Q: The target is an SRPBCC family protein from a Candidatus Bathyarchaeota archaeon: MSKPQTKHNNAIRESRESCSKILIEVLSIDERDQMDHIEKTIEIKASLEKVWDLISNVERIPEWAKGYTEKETITSKQRRGKGVTTHEVGVAFGKLYEKDFTITEWVEKKKIVFESVSGWPWKGLWAMKPVKNGTMFTYAVDFELPFVVPRLKEVFRKKYEKLLEEWLQNIKTILEK

The starting design is a 63-residue minibinder: MSEAEAKVLAGYASMSPDDQQFLRNFLSYVLNGDSEDSKDLRKEAYRLFSPEEIEAFRQIANQ

Predicted complex (target, then binder):
Amino acid sequence: MSKPQTKHNNAIRESRESCSKILIEVLSIDERDQMDHIEKTIEIKASLEKVWDLISNVERIPEWAKGYTEKETITSKQRRGKGVTTHEVGVAFGKLYEKDFTITEWVEKKKIVFESVSGWPWKGLWAMKPVKNGTMFTYAVDFELPFVVPRLKEVFRKKYEKLLEEWLQNIKTILEK
Amino acid sequence: MSEAEAKVLAGYASMSPDDQQFLRNFLSYVLNGDSEDSKDLRKEAYRLFSPEEIEAFRQIANQ
């Protein structure tokens, strides 16, 4: 849902339904309180297999998620595939945090989907596909934050968009060595 | 206290303790942090919000 454009344009919307449906859409303005979406894509001059080998090794996340994740540990018996669980330790907003995730989708050399087990709703996607001179890699997140002042989400979005861009560059740097 | 200030503080007071803690941590980082990242976010917050809203955020951050 998030796109590489100014946030100025994403505030506009229209209602075109019948009166009762318009009222439902206005009352369903909670759709704006549904998960927010940020998505970033980068082209990496490395084979699909090399990108997959790094990304699917979730305990290597601290190597590229700089400034956030300090350690990622597999906590499930299985180490690969749907149902893997992890414990993450990191620093956010200058404060130590811990968070658990589960992998909900796993398609070899194509995508991994994960979501938070507790705490703030957080759902992530790592997707990849081959392109002419490498691999197109996408990192997308859906999240929900308890902001009573909705425009505070814009400040958080700016921070997380920058973080994702830095992480994608780190992944690219690691893999293009 | 302005109407804008009062609205922000009332909204905060109605949140769960966990939500309040998240908001305090976030606002403290934005308003009080020393990193370049924090300073960039502070500029964005000042652009988006009135001085009265910023004052309310500051009161929340400093609890």

How does it sit on the target?

A: Binder helix 2 lays F22 against target F93, W120, L145 and F147, and F26 against target F93, F147, L152, V155 and F156. Helix 3 pairs acidic side chains with target K158, K159 and K162, while binder V8, M15, F49 and F57 meet the target loop spanning P146 to V149. All structures and binding outcomes here are computed estimates, not measurements.

Q: Would Y to F at position 29, with F to L at 57, be a gain or a loss for binding?

A: A predicted loss, so the start remains the running best. Binder F29 keeps the tyrosine's contacts with target F93 and K159, but L57 in helix 4 lets go of target V149 and L152. That lost packing may be the cost, though neither mutation is isolated.

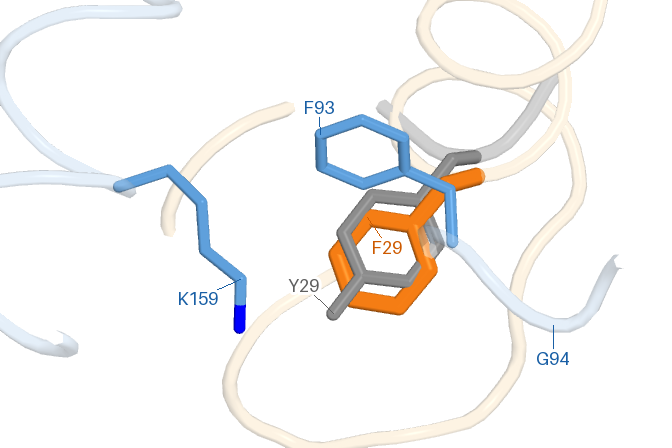
Y to F at position 29, old side chain gray and new orange, with target F93, G94 and K159 in blue. Throughout, dashed lines are the polar contacts of just the one model drawn; the description keeps to bonds found in a majority of the models.

Q: Compared with the running best, does F to I at position 26 improve binding?

A: No, predicted binding declines sharply, and F26 stays. Its ring lies in a hydrophobic patch of the target. The isoleucine candidate cannot be placed reliably, leaving no new contacts to interpret.

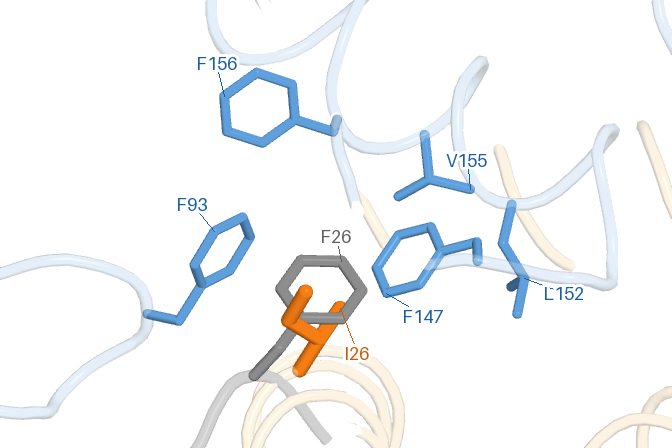
F to I at position 26, with target F93, F147, L152, V155 and F156.

Q: Is A to K at position 6, with Y to E at 46, tolerated without loss of affinity?

A: Yes, and predicted affinity even improves, so both carry forward. These positions, in helices 1 and 3, have no lasting contact with the target before or after, so contacts don't explain the gain.

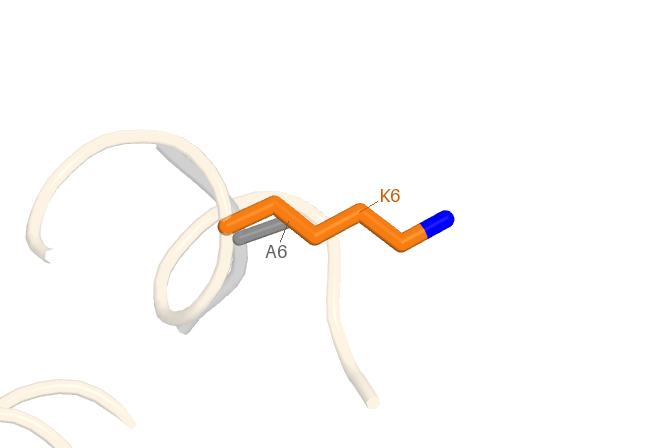
A to K at position 6, with no target residue near enough to draw.

Q: What is the expected affinity change for Y to R at position 29?

A: A large decrease, so Y29 stays. The tyrosine rests against target F93, whereas the arginine candidate has no dependable bound structure. Losing the ring and adding positive charge near target K159 might both hurt.

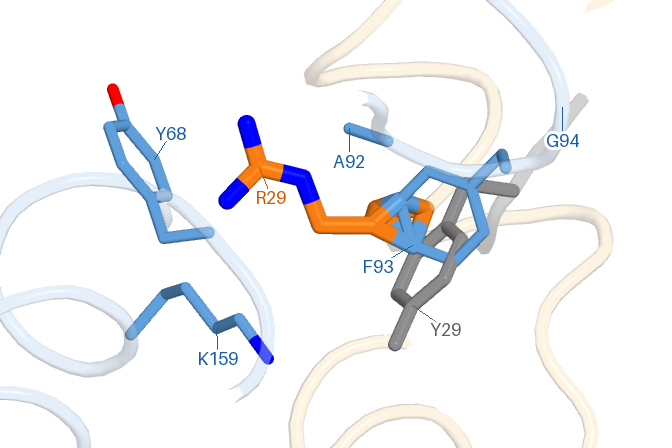
Y to R at position 29, with target Y68, A92, F93, G94 and K159.

Q: Is G to K at position 11 a gain-of-affinity mutation?

A: Yes, predicted affinity improves greatly, making this the running best. Glycine in helix 1 only grazes target V148, but lysine packs against it, presumably through its hydrocarbon stem. Binder L23 and F57 also reach that valine, and binder V30 meets target V155.

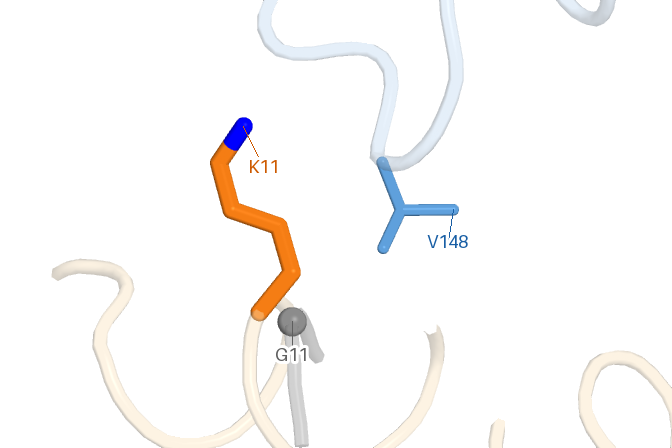
G to K at position 11, with target V148.

Q: With L to N at position 23 and E to A at 55, does the binder hold on as well?

A: Yes, and even better in the prediction, so both are kept. Binder N23 retains the leucine's packing against target F147 and V148 and adds hydrogen bonds to the backbone of target P146 and V148. Binder V8 and I60 also gain contacts on that loop. Position 55 makes no stable contact either way, so the amide is the likelier contributor, though it isn't isolated.

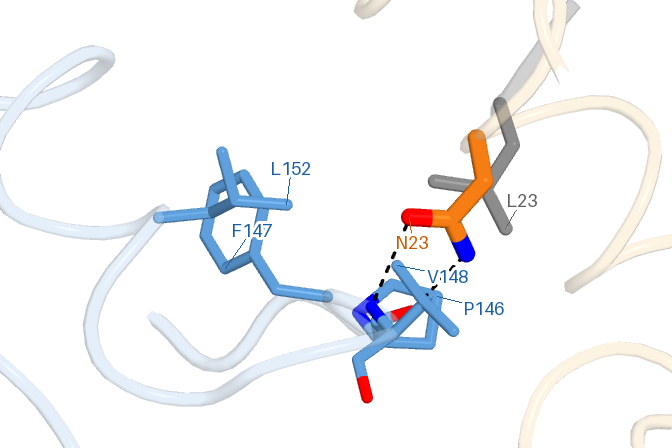
L to N at position 23, with target P146, F147, V148 and L152.

Q: Would F to Q at position 49 be a gain or a loss?

A: Neither one, by prediction, so the running best stands. This binder loop residue goes from packing against target V149, R151 and L152 to skimming them. A salt bridge gained between binder E44 and target K158 may compensate.

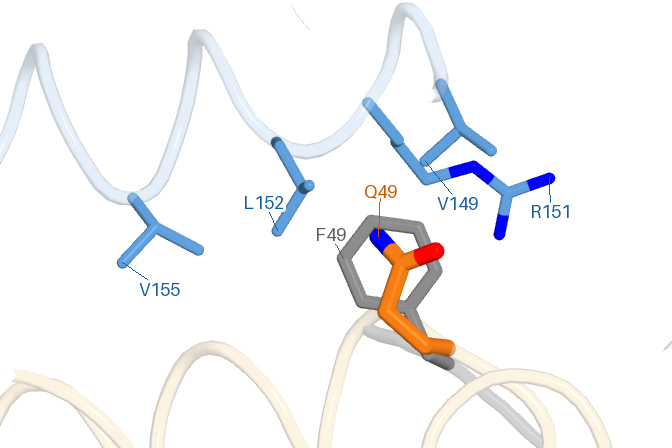
F to Q at position 49, with target V149, R151, L152 and V155.

Q: Against the running best, does L to K at position 41 improve binding?

A: No, predicted binding is on a par, and L41 stays. Both side chains lie against target V155, K158 and K159, suggesting that lysine's stem can stand in for leucine on helix 3.

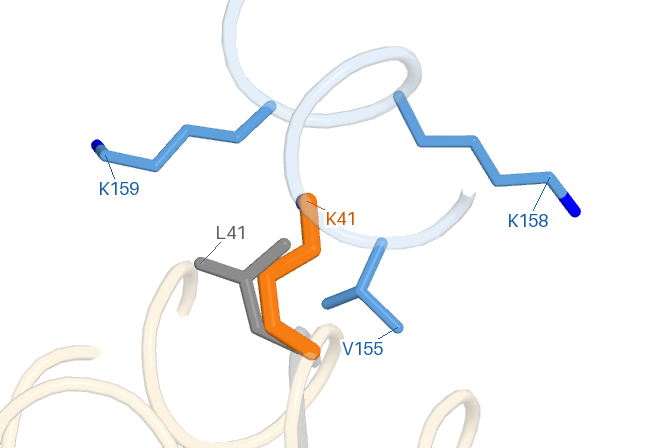
L to K at position 41, with target V155, K158 and K159.

Q: Is F to I at position 57 tolerated?

A: Yes, with predicted affinity about unchanged, though it isn't adopted. The ring covers target V148, V149 and L152, while isoleucine just brushes the last two. That packing seems dispensable in this design.

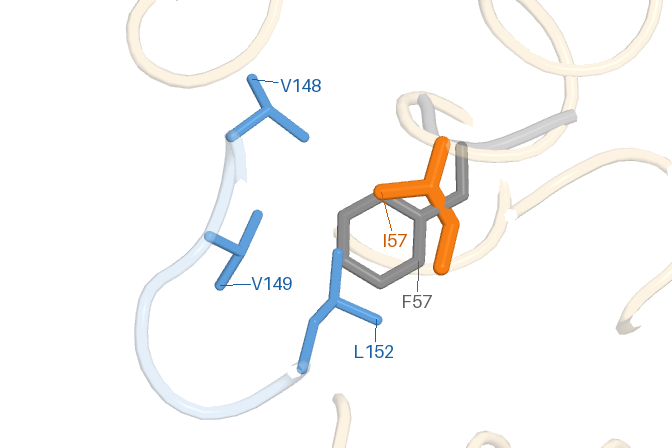
F to I at position 57, with target V148, V149 and L152.

Q: What is the expected affinity change for F to V at position 26?

A: None to speak of, and F26 stays. Of the ring's hydrophobic partners, valine keeps only target F93. The contacts don't explain why it is tolerated when the similar isoleucine fares so badly in the starting design.

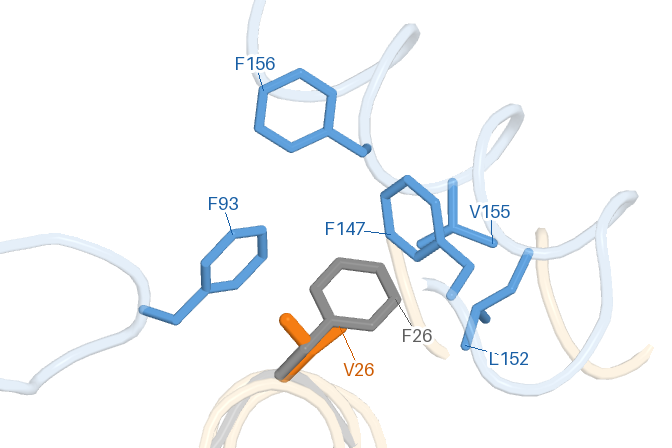
F to V at position 26, with target F93, F147, L152, V155 and F156.

Q: Does F to Y at position 26, with L to Q at 48, gain affinity?

A: No, it reduces predicted affinity, and both are dropped. Binder Y26 hydrogen-bonds to the backbone of target F156 but loses target L152 and V155. Binder Q48 makes a backbone hydrogen bond with target R151, which leucine only grazes. A hydroxyl may suit the hydrophobic patch poorly, but either mutation could be responsible.

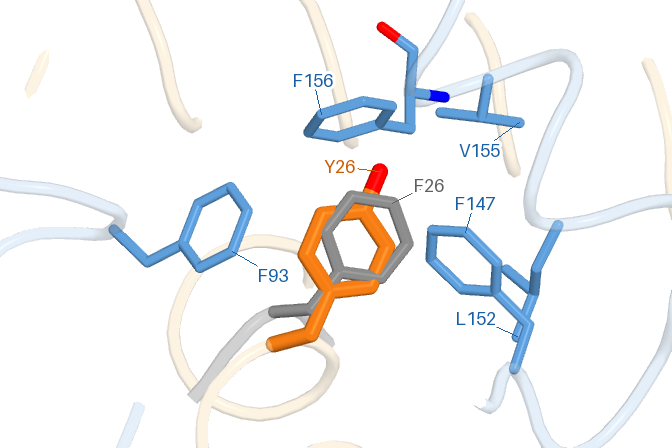
F to Y at position 26, with target F93, F147, L152, V155 and F156.

Q: With K to I at position 11 and D to Q at 37, does the candidate hold on as well?

A: Yes, about as well in the prediction, and the running best stands. Binder I11 still packs against target V148, suggesting that bulk matters more than charge there. Binder Q37 gives up the salt bridge to target K159, while binder E44 gains one to target K158.

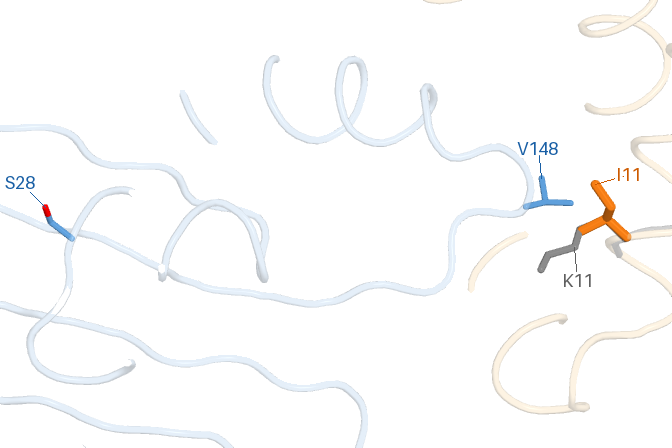
K to I at position 11, with target S28 and V148.

Q: Would F to V at position 26, with L to F at 48, be a gain or a loss?

A: A large predicted loss, so neither is kept. Binder V26 retains only target F93 and F156, while F48 presses on target E154, which leucine scarcely reaches. Since valine alone is tolerated, the bulkier F48 appears to be the trouble, by itself or in this combination.

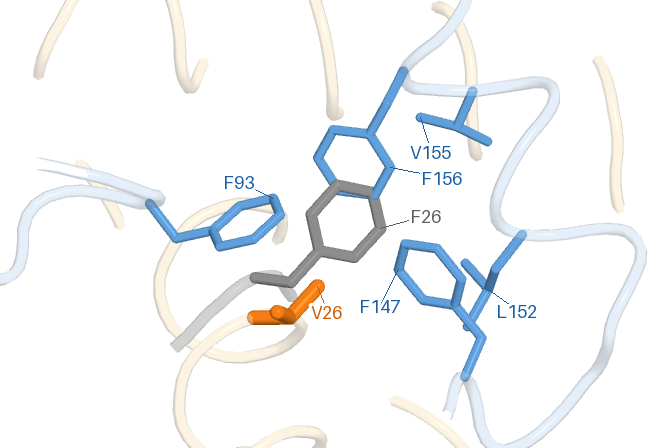
F to V at position 26, with target F93, F147, L152, V155 and F156.

Q: Does D to Y at position 18, with F to M at 26, improve on the running best?

A: No, predicted binding declines, and both are dropped. Binder position 18 trades a faint touch on target W120 for packing against target G119. Binder M26 keeps the ring's aromatic partners but misses target L152 and V155, a possible cause that this pair cannot isolate.

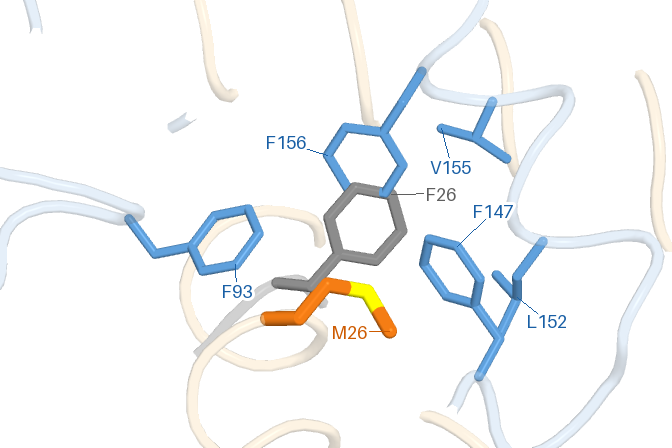
F to M at position 26, with target F93, F147, L152, V155 and F156.

Q: Is V to A at position 8, with N to L at 23, tolerated?

A: No, much predicted affinity is lost, so V8 and N23 stay. Binder A8 keeps target V148 but loses V149. Binder L23 still packs against the target loop, but its side chain cannot hydrogen-bond to the backbone. Both losses may loosen the grip there.

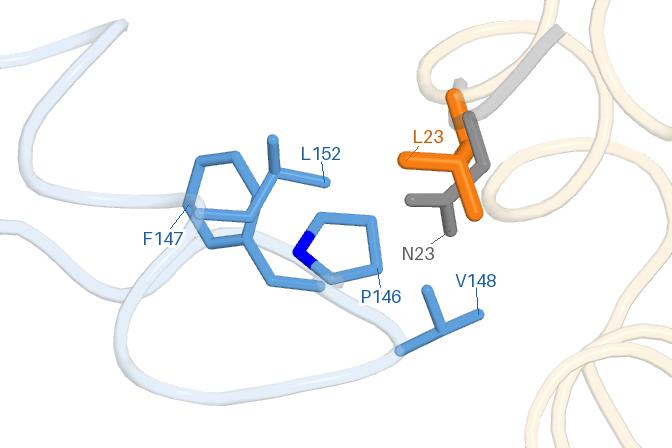
N to L at position 23, with target P146, F147, V148 and L152.

Q: What is the expected affinity change for D to E at position 19?

A: None to speak of, so D19 stays. The longer acid on helix 2 remains against target P146 and exchanges a hydrogen bond to target W120 for packing, apparently an even trade.

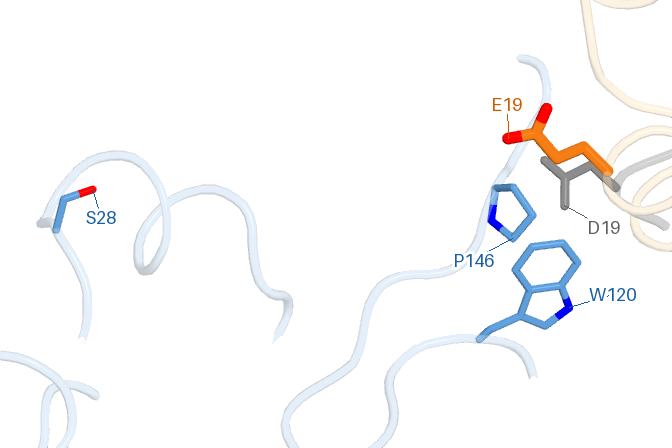
D to E at position 19, with target S28, W120 and P146.

Q: Does F to V at position 22, with F to L at 49, gain affinity?

A: No, it reduces predicted affinity, and neither is kept. Binder V22 holds target W120 and P146 but loses L145 and F147. Binder L49 holds target R151 but loses V149 and L152. Removing both rings probably leaves too little hydrophobic contact.

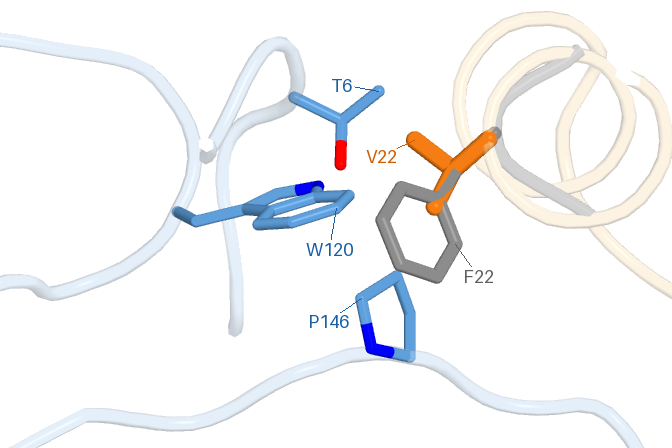
F to V at position 22, the old binder laid onto the new pose, with target T6, W120 and P146.

Q: Which design is best overall?

A: The one carrying K6, K11, N23, E46 and A55, predicted to bind far better than the start through a confidently modelled interface: MSEAEKKVLAKYASMSPDDQQFNRNFLSYVLNGDSEDSKDLRKEAERLFSPEEIAAFRQIANQ

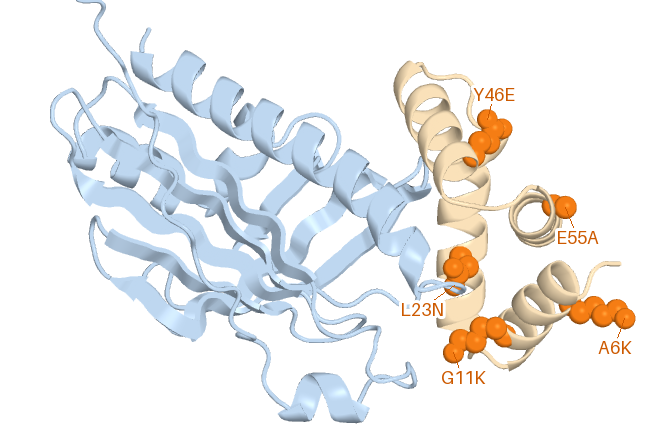
The final complex, target pale blue and binder pale orange, with side chains that differ from the start as orange spheres.

Q: What does this target want from a binder?

A: The predictions favor a close grip on the target loop from P146 to V149. That means a side chain at binder position 11 large enough to reach target V148, such as lysine or isoleucine. Paired mutations also point to N23 for backbone hydrogen bonds and V8 for packing.

Along binder helix 2, they favor aromatic F22, F26 and Y29 against the hydrophobic surface around target F93, W120 and F147. Binder positions 19, 41, 49 and 57 are more forgiving, each accepting a single mutation with little predicted change.

The mutations to avoid are arginine at 29 and isoleucine at 26, although valine alone at 26 is tolerated. The predictions also disfavor shrinking F22 and F49 together, combining F29 with L57, and pairing Y26 with Q48, V26 with F48 or M26 with Y18.